# Editing a minibinder against 2-iminobutanoate/2-iminopropanoate deaminase

The target is a bacterial 2-iminobutanoate/2-iminopropanoate deaminase.

Target sequence: MREIRRTEISDEWAHSGIVEAGDYVFISYCMGNEGQSIENQIHGAFDVLSERLETVGLTLASVVKMDCLFKDIADLSYLGEIIKKRFGGNYPSRKAFETKFVREGIRFQVDAIAFRG

Starting binder sequence: MSDDELKEFLDEIIAQAGKEMHDNLDKDAKKLKKIFKKYYKKIKKLKKKDPKNAEIYDYALERMKRIHKRMLIAQKQYKKFQKRKQ

The two are predicted to dock like this:
């Protein structure tokens, strides 16, 4: 645990997509399949999360915490089945809440903390 | 092997590729491309042996391309920020 490494840096938005800090990896919001169904957007966000984790040698199995953001909280009803499918029985700690997004076509985002086990 | 087990297996191969590229961020883009090609060929060989699951393998191959692209961007940023740590 010697240093903090930042990748996928956006100077425009002043954030790092990935921050490695010792045994923990922090992943900024992920989204995908903008403009498509809520199910496709949840899967797309998890695809981006998985891809970012893979750049540091991790998979979704390493996720210990995530925040799930919805344009419409009624869409929360889709989340459980998809989490069961994508994470198996090892569910992350999570919170879900409603928020406004920067573009109308975005219905779901997720950010996460992973642990190098 | 079930579809879910195959997807998990391919996820691990892709993560191995990501880790190897990550460990070589201090090298050049040619080194990352060589690592990418190694794992990409590995998945293609698996597809050839298991053509009934071609869609699952093709999705993994597309993910490999996206991981490679992400790693090239990360490499440029890594070198840029290493200079700032003087």
């Amino acid at each position: 645990m010697r240093e903090i490494r930042r990748t996928e840096i956006s100077d425009e938005w002043a954030h790092s997509g990935i921050v490695e800090a010792g045994d923990y990896v922090f992943i900024s919001y992920c989204m995908g399949n903008e403009g498509q169904s809520i199910e496709n957007q949840i899967h797309g966000a998890f695809d981006v999360l998985s891809e970012r984790l893979e750049t540091v040698g991790l998979t979704l199995a390493s996720v210990v915490k995530m925040d799930c953001l919805f344009k419409d909280i009624a869409d929360l009803s889709y989340l459980g089945e998809i989490i069961k499918k994508r994470f198996g029985g090892n569910y992350p700690s999570r919170k879900a809440f409603e928020t406004k997004f920067v573009r109308e076509g975005i219905r779901f985002q997720v950010d996460a903390i992973a642990f190098r086990g | 092997m079930s579809d879910d087990e195959l997807k998990e297996f391919l996820d691990e191969i892709i993560a191995q590729a990501g880790k190897e590229m990550h460990d070589n961020l201090d090298k050049d883009a040619k080194k990352l491309k060589k690592i990418f090609k190694k794992y990409y060929k590995k998945i293609k060989k698996l597809k050839k042996k298991d053509p009934k699951n071609a869609e699952i393998y093709d999705y993994a191959l597309e993910r490999m391309k996206r991981i490679h692209k992400r790693m090239l961007i990360a490499q440029k940023q890594y070198k840029k920020f290493q200079k700032r740590k003087q």

All structures and binding outcomes here are computed predictions, not assay results.

## Design 1: K19R+I67Y

With K19R+I67Y, the binder is predicted to be far looser than the starting sequence, our first reference. Beforehand, binder K19 in helix 1 only grazes target E54 and G57, while I67 in helix 3 rests against target E51 and T55. The edited binder cannot be placed reliably. Tyrosine may crowd the interface, but neither edit can be blamed alone, and both are dropped.

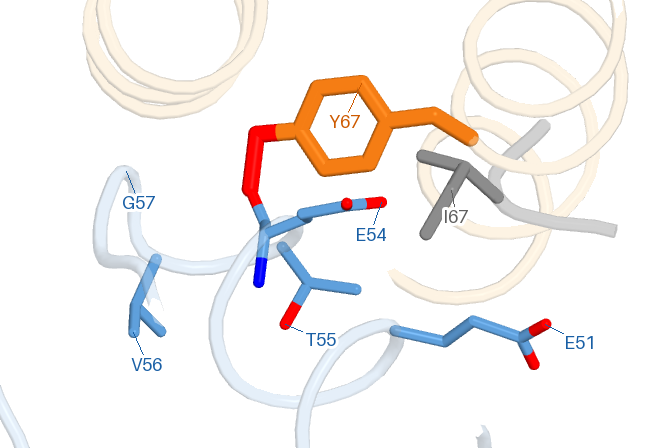
I67Y near target E51, E54 and T55, with the old side chain gray, the new one orange and target residues blue. Each close-up shows one of several predicted models, with close polar atoms joined by dashes; a bond that most other predictions lack is treated as absent in the text.

## Design 2: E8R

Predicted binding after E8R is far better than that of the reference. The glutamate in binder helix 1 has no lasting partner, whereas arginine hydrogen-bonds to the backbone of target K85 and lies against G88. Binder D4 also gains contact with target K85, and binder E12 hydrogen-bonds to target T59, although binder I67 leaves target T55. Arginine's reach and ability to donate hydrogen bonds probably anchor this end of the helix. This design becomes the reference.

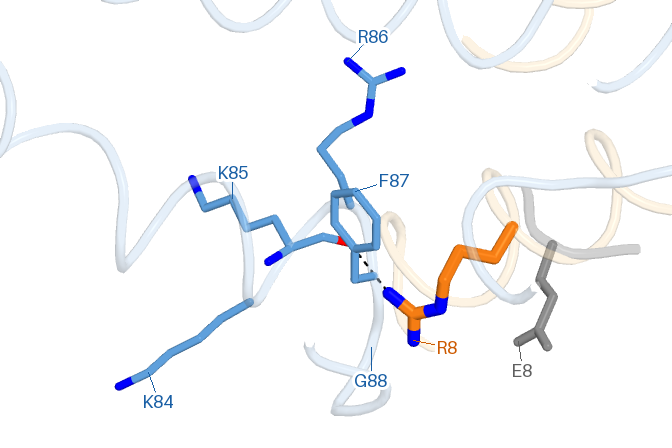
E8R beside target K85, R86 and G88.

## Design 3: L25Y+R66Y

L25Y+R66Y greatly weakens predicted affinity. In the reference, binder loop residue L25 merely brushes target R5, while R66 in helix 3 leans on target E51 and forms a salt bridge with it. No dependable pose emerges after the edits. Losing that charge pair is a plausible cost, but its effect cannot be separated from that of L25Y. Neither edit is kept.

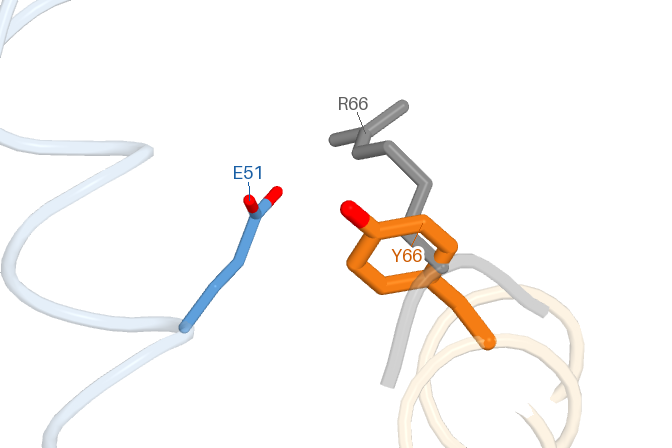
R66Y beside target E51.

## Design 4: F81Q

With F81Q, predicted binding goes up. The phenylalanine, late in binder helix 3, makes no consistent contact, and glutamine only just reaches target R6. Elsewhere, binder R63 loses its hydrogen bond to target S50. A polar side chain may suit this edge position better, but the contacts do not explain the gain. F81Q joins E8R in the reference.

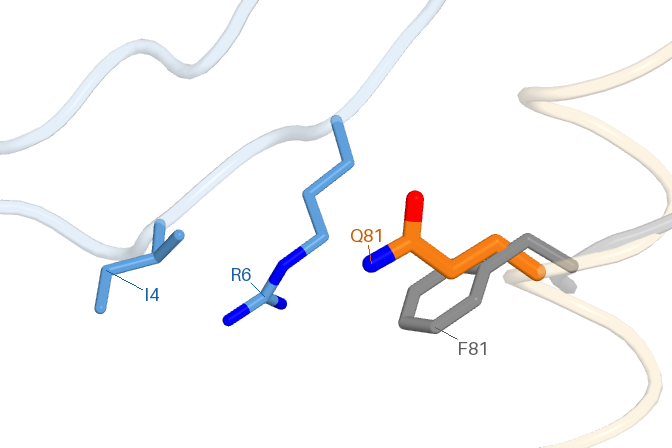
F81Q near target I4 and R6.

## Design 5: I67L

I67L, placed in the reference, leaves modelled binding about where it was. The side chain trades contact with target E51 for E54 and T55. Meanwhile, binder A15 parts from target G57, and binder R63 loses a salt bridge to target E51. An aliphatic residue of equal size seems to offer comparable packing. The reference keeps isoleucine.

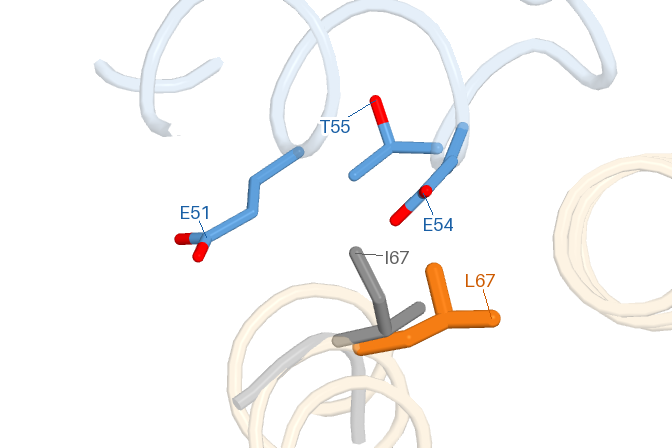
I67L among target E51, E54 and T55.

## Design 6: K31E

The K31E binder is expected to be on par with the reference. Position 31 sits in binder helix 2, and neither side chain engages the target, which probably explains why even a charge reversal matters so little. The edit is not carried forward.

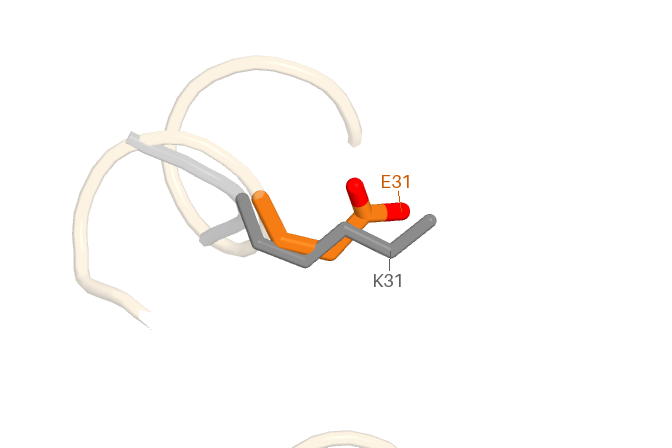
K31E, with no target residue close enough to draw.

## Design 7: R8D

Computed binding after R8D is far worse than that of the reference. Aspartate gives up arginine's hydrogen bond to the target K85 backbone and its packing against G88. The supporting contacts of binder D4 and E12 disappear too. This mirrors design 2: neither acidic residue can donate a hydrogen bond to a backbone carbonyl, which may be what the site requires. Binder R8 stays.

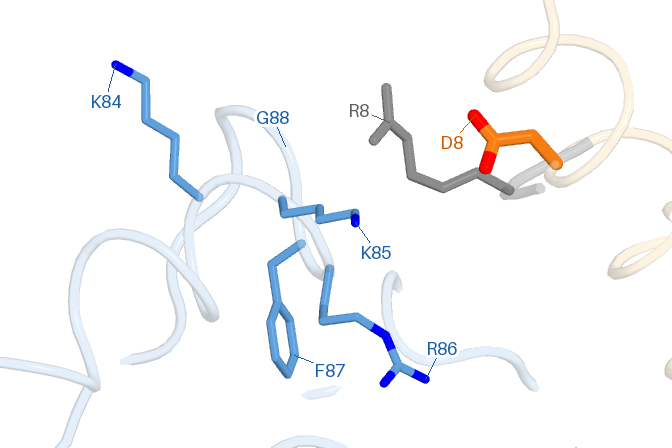
R8D beside target K85, R86 and G88.

## Design 8: H22N

H22N leaves predicted affinity essentially as is. Histidine, in binder helix 1, hydrogen-bonds to target R5 and E20 and touches V56. The smaller asparagine retains only the bond to R5, suggesting that histidine's other contacts add little overall. The reference is unchanged.

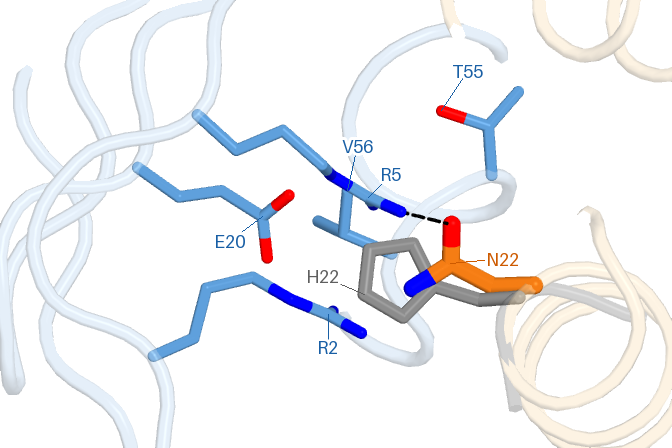
H22N near target R5, E20 and V56.

## Design 9: A15Q

With A15Q, predicted binding goes down. Alanine in binder helix 1 fits against target G57, whereas glutamine only skims target E54, and the binder shifts. Binder D4 swaps packing for a salt bridge with target K85, but binder R8 loses its bond to that residue's backbone. The longer side chain probably prevents the helix from seating closely, so alanine is retained.

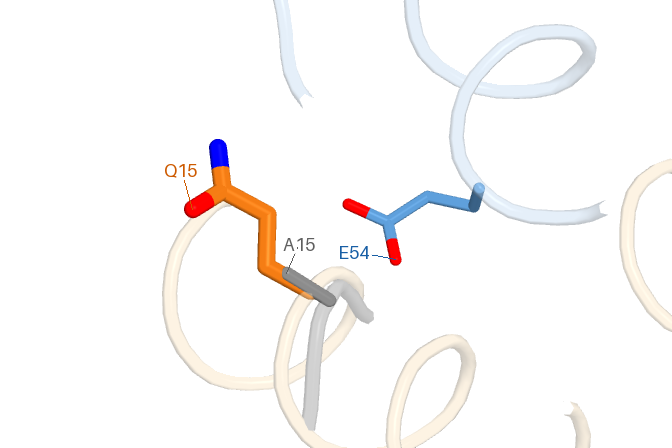
A15Q near target E54, with the old binder laid onto the new pose.

## Design 10: G18A+D23K

Adding G18A+D23K to the reference shifts modelled binding unfavorably. Both positions lie in binder helix 1. Glycine lightly touches target E54, T55 and G57, and alanine settles against E54, while position 23 has no stable contact either way. The binder again moves, breaking the bond from its R8 to target K85. The added methyl group may displace the helix, though the charge reversal could also contribute. Both edits are dropped.

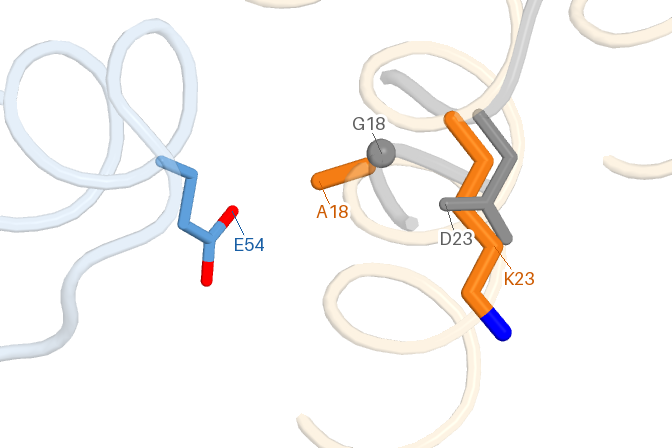
G18A+D23K with target E54, the old binder laid onto the new pose.

## Design 11: Y59K

The Y59K binder is predicted to hold about as tightly as the reference. Tyrosine in binder helix 3 hydrogen-bonds to target D47, but lysine finds no steady partner despite its complementary charge. Binder R63 exchanges its salt bridge to target E51 for packing and approaches the positive target R86. The tyrosine's bond appears dispensable, though the reference keeps it.

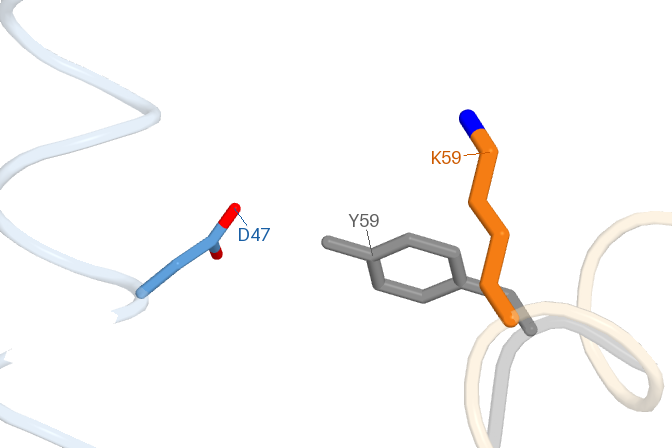
Y59K near target D47.

## Design 12: A74S

Computed binding after A74S roughly matches that of the reference. Both small side chains sit against target T7 from binder helix 3, and serine's hydroxyl gains no hydrogen bond to the target. Either seems to fit, and alanine stays.

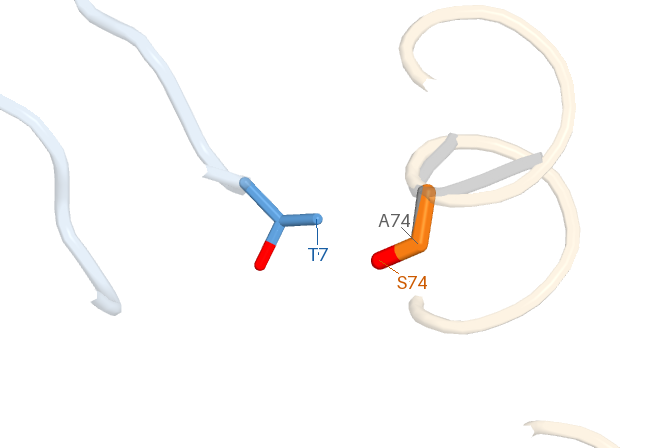
A74S beside target T7.

## Design 13: Q77D

Q77D makes little difference to predicted affinity. Glutamine in binder helix 3 lies along target E8 and I9 and hydrogen-bonds to their backbone. The shorter aspartate keeps the bond to E8 and meets target T7, while binder Q81 settles against target R6. These gains may offset the loss at I9. The edit is not adopted.

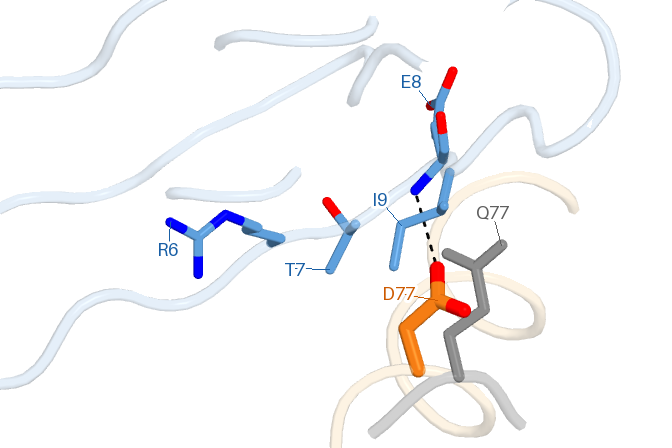
Q77D alongside target R6, T7, E8 and I9.

## Design 14: D11S+H22K

With D11S+H22K, predicted binding rises. In helix 1, binder D11 places a negative charge near target E54, and serine replaces that likely repulsion with a hydrogen bond. At binder position 22, lysine trades histidine's hydrogen bonds for a salt bridge to target E20 and still touches V56, although it sits near the positive target R5 and R116. Binder R63 loses its salt bridge to target E51.

Better charge matching plausibly explains the gain, but neither edit is tested alone. Both enter the reference.

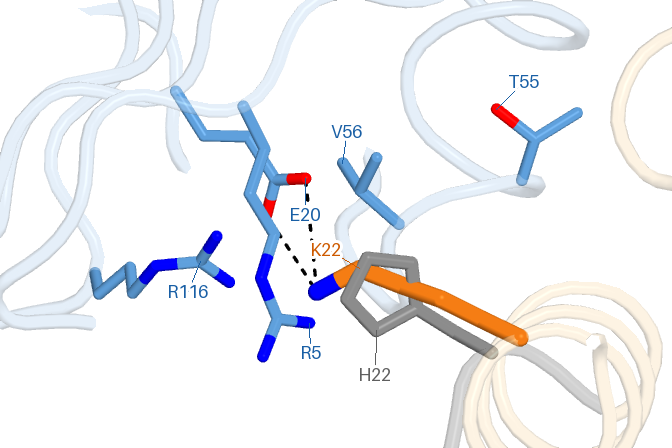
H22K among target R5, E20, V56 and R116.

## Design 15: S11R+I67H

Placed in the reference, S11R+I67H changes modelled binding for the worse. Arginine forfeits serine's hydrogen bond to target E54 and brings a positive charge near target R86. Histidine contacts target E54 and T55 instead of E51. Binder Q81 gains a bond to the target R6 backbone, but binder A15, Y59 and R66 each lose an interaction. Since leucine makes the same change of partners without penalty, charge repulsion or histidine's polar ring are likelier causes. Neither edit is kept.

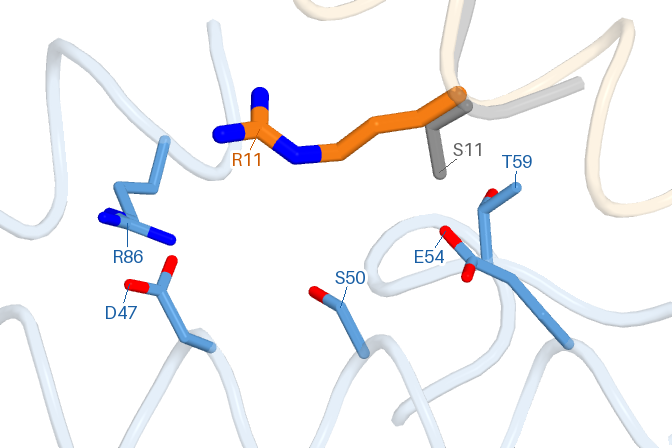
S11R near target D47, E54 and R86.

## Design 16: R63Y

The R63Y binder is predicted to be far looser than the reference. Arginine in binder helix 3 forms a salt bridge with target E54. Tyrosine instead lies against target E51 and E54 and hydrogen-bonds to the backbone of D47 and E51. These new contacts apparently cannot replace a positive charge facing such an acidic helix, and arginine stays.

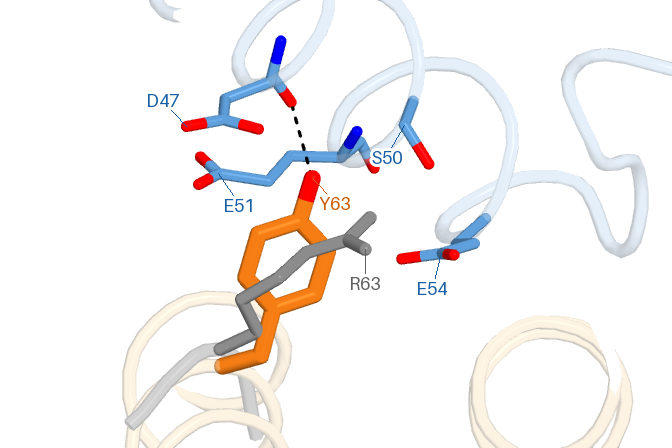
R63Y beside target D47, S50, E51 and E54.

## The final design: E8R+D11S+H22K+F81Q

Design 14 is the best overall. It is predicted to bind far better than the start, and its interface is modelled with confidence.

Final binder sequence: MSDDELKRFLSEIIAQAGKEMKDNLDKDAKKLKKIFKKYYKKIKKLKKKDPKNAEIYDYALERMKRIHKRMLIAQKQYKKQQKRKQ

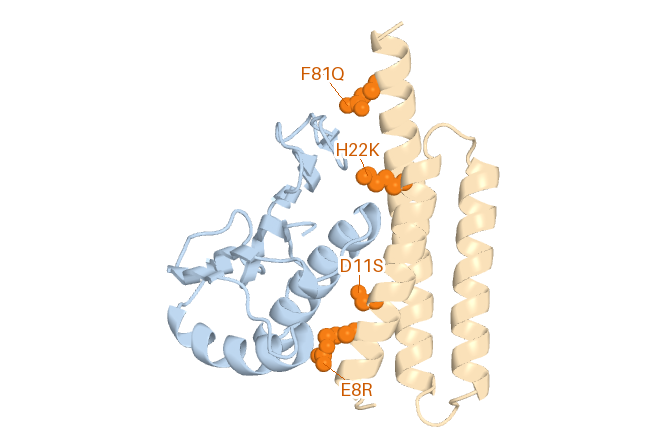
The final complex, with the target pale blue, the binder pale orange and side chains that differ from the start as orange spheres.

## What this target wants from a binder

The predictions favor an interface carried by binder helices 1 and 3. In helix 1, the clearest preference is arginine at position 8, reaching the target K85 backbone with support from binder D4 and E12. Serine at 11 and lysine at 22 are favored as a pair, facing target E54 and E20. Position 15, and possibly 18, should stay small.

In helix 3, the favored design presents R63, R66 and R70 to target glutamates, though only R63 is tested alone. Isoleucine or leucine suits binder position 67, near where binder M71 meets target T55, and glutamine is preferred to phenylalanine at 81. Binder positions 31, 59, 74 and 77 tolerate the edits tried.

The predictions argue against an acidic residue at binder position 8, added bulk at 15 and tyrosine at 63. Paired edits also suggest caution with either charge at 11 and with aromatic rings at 66 or 67.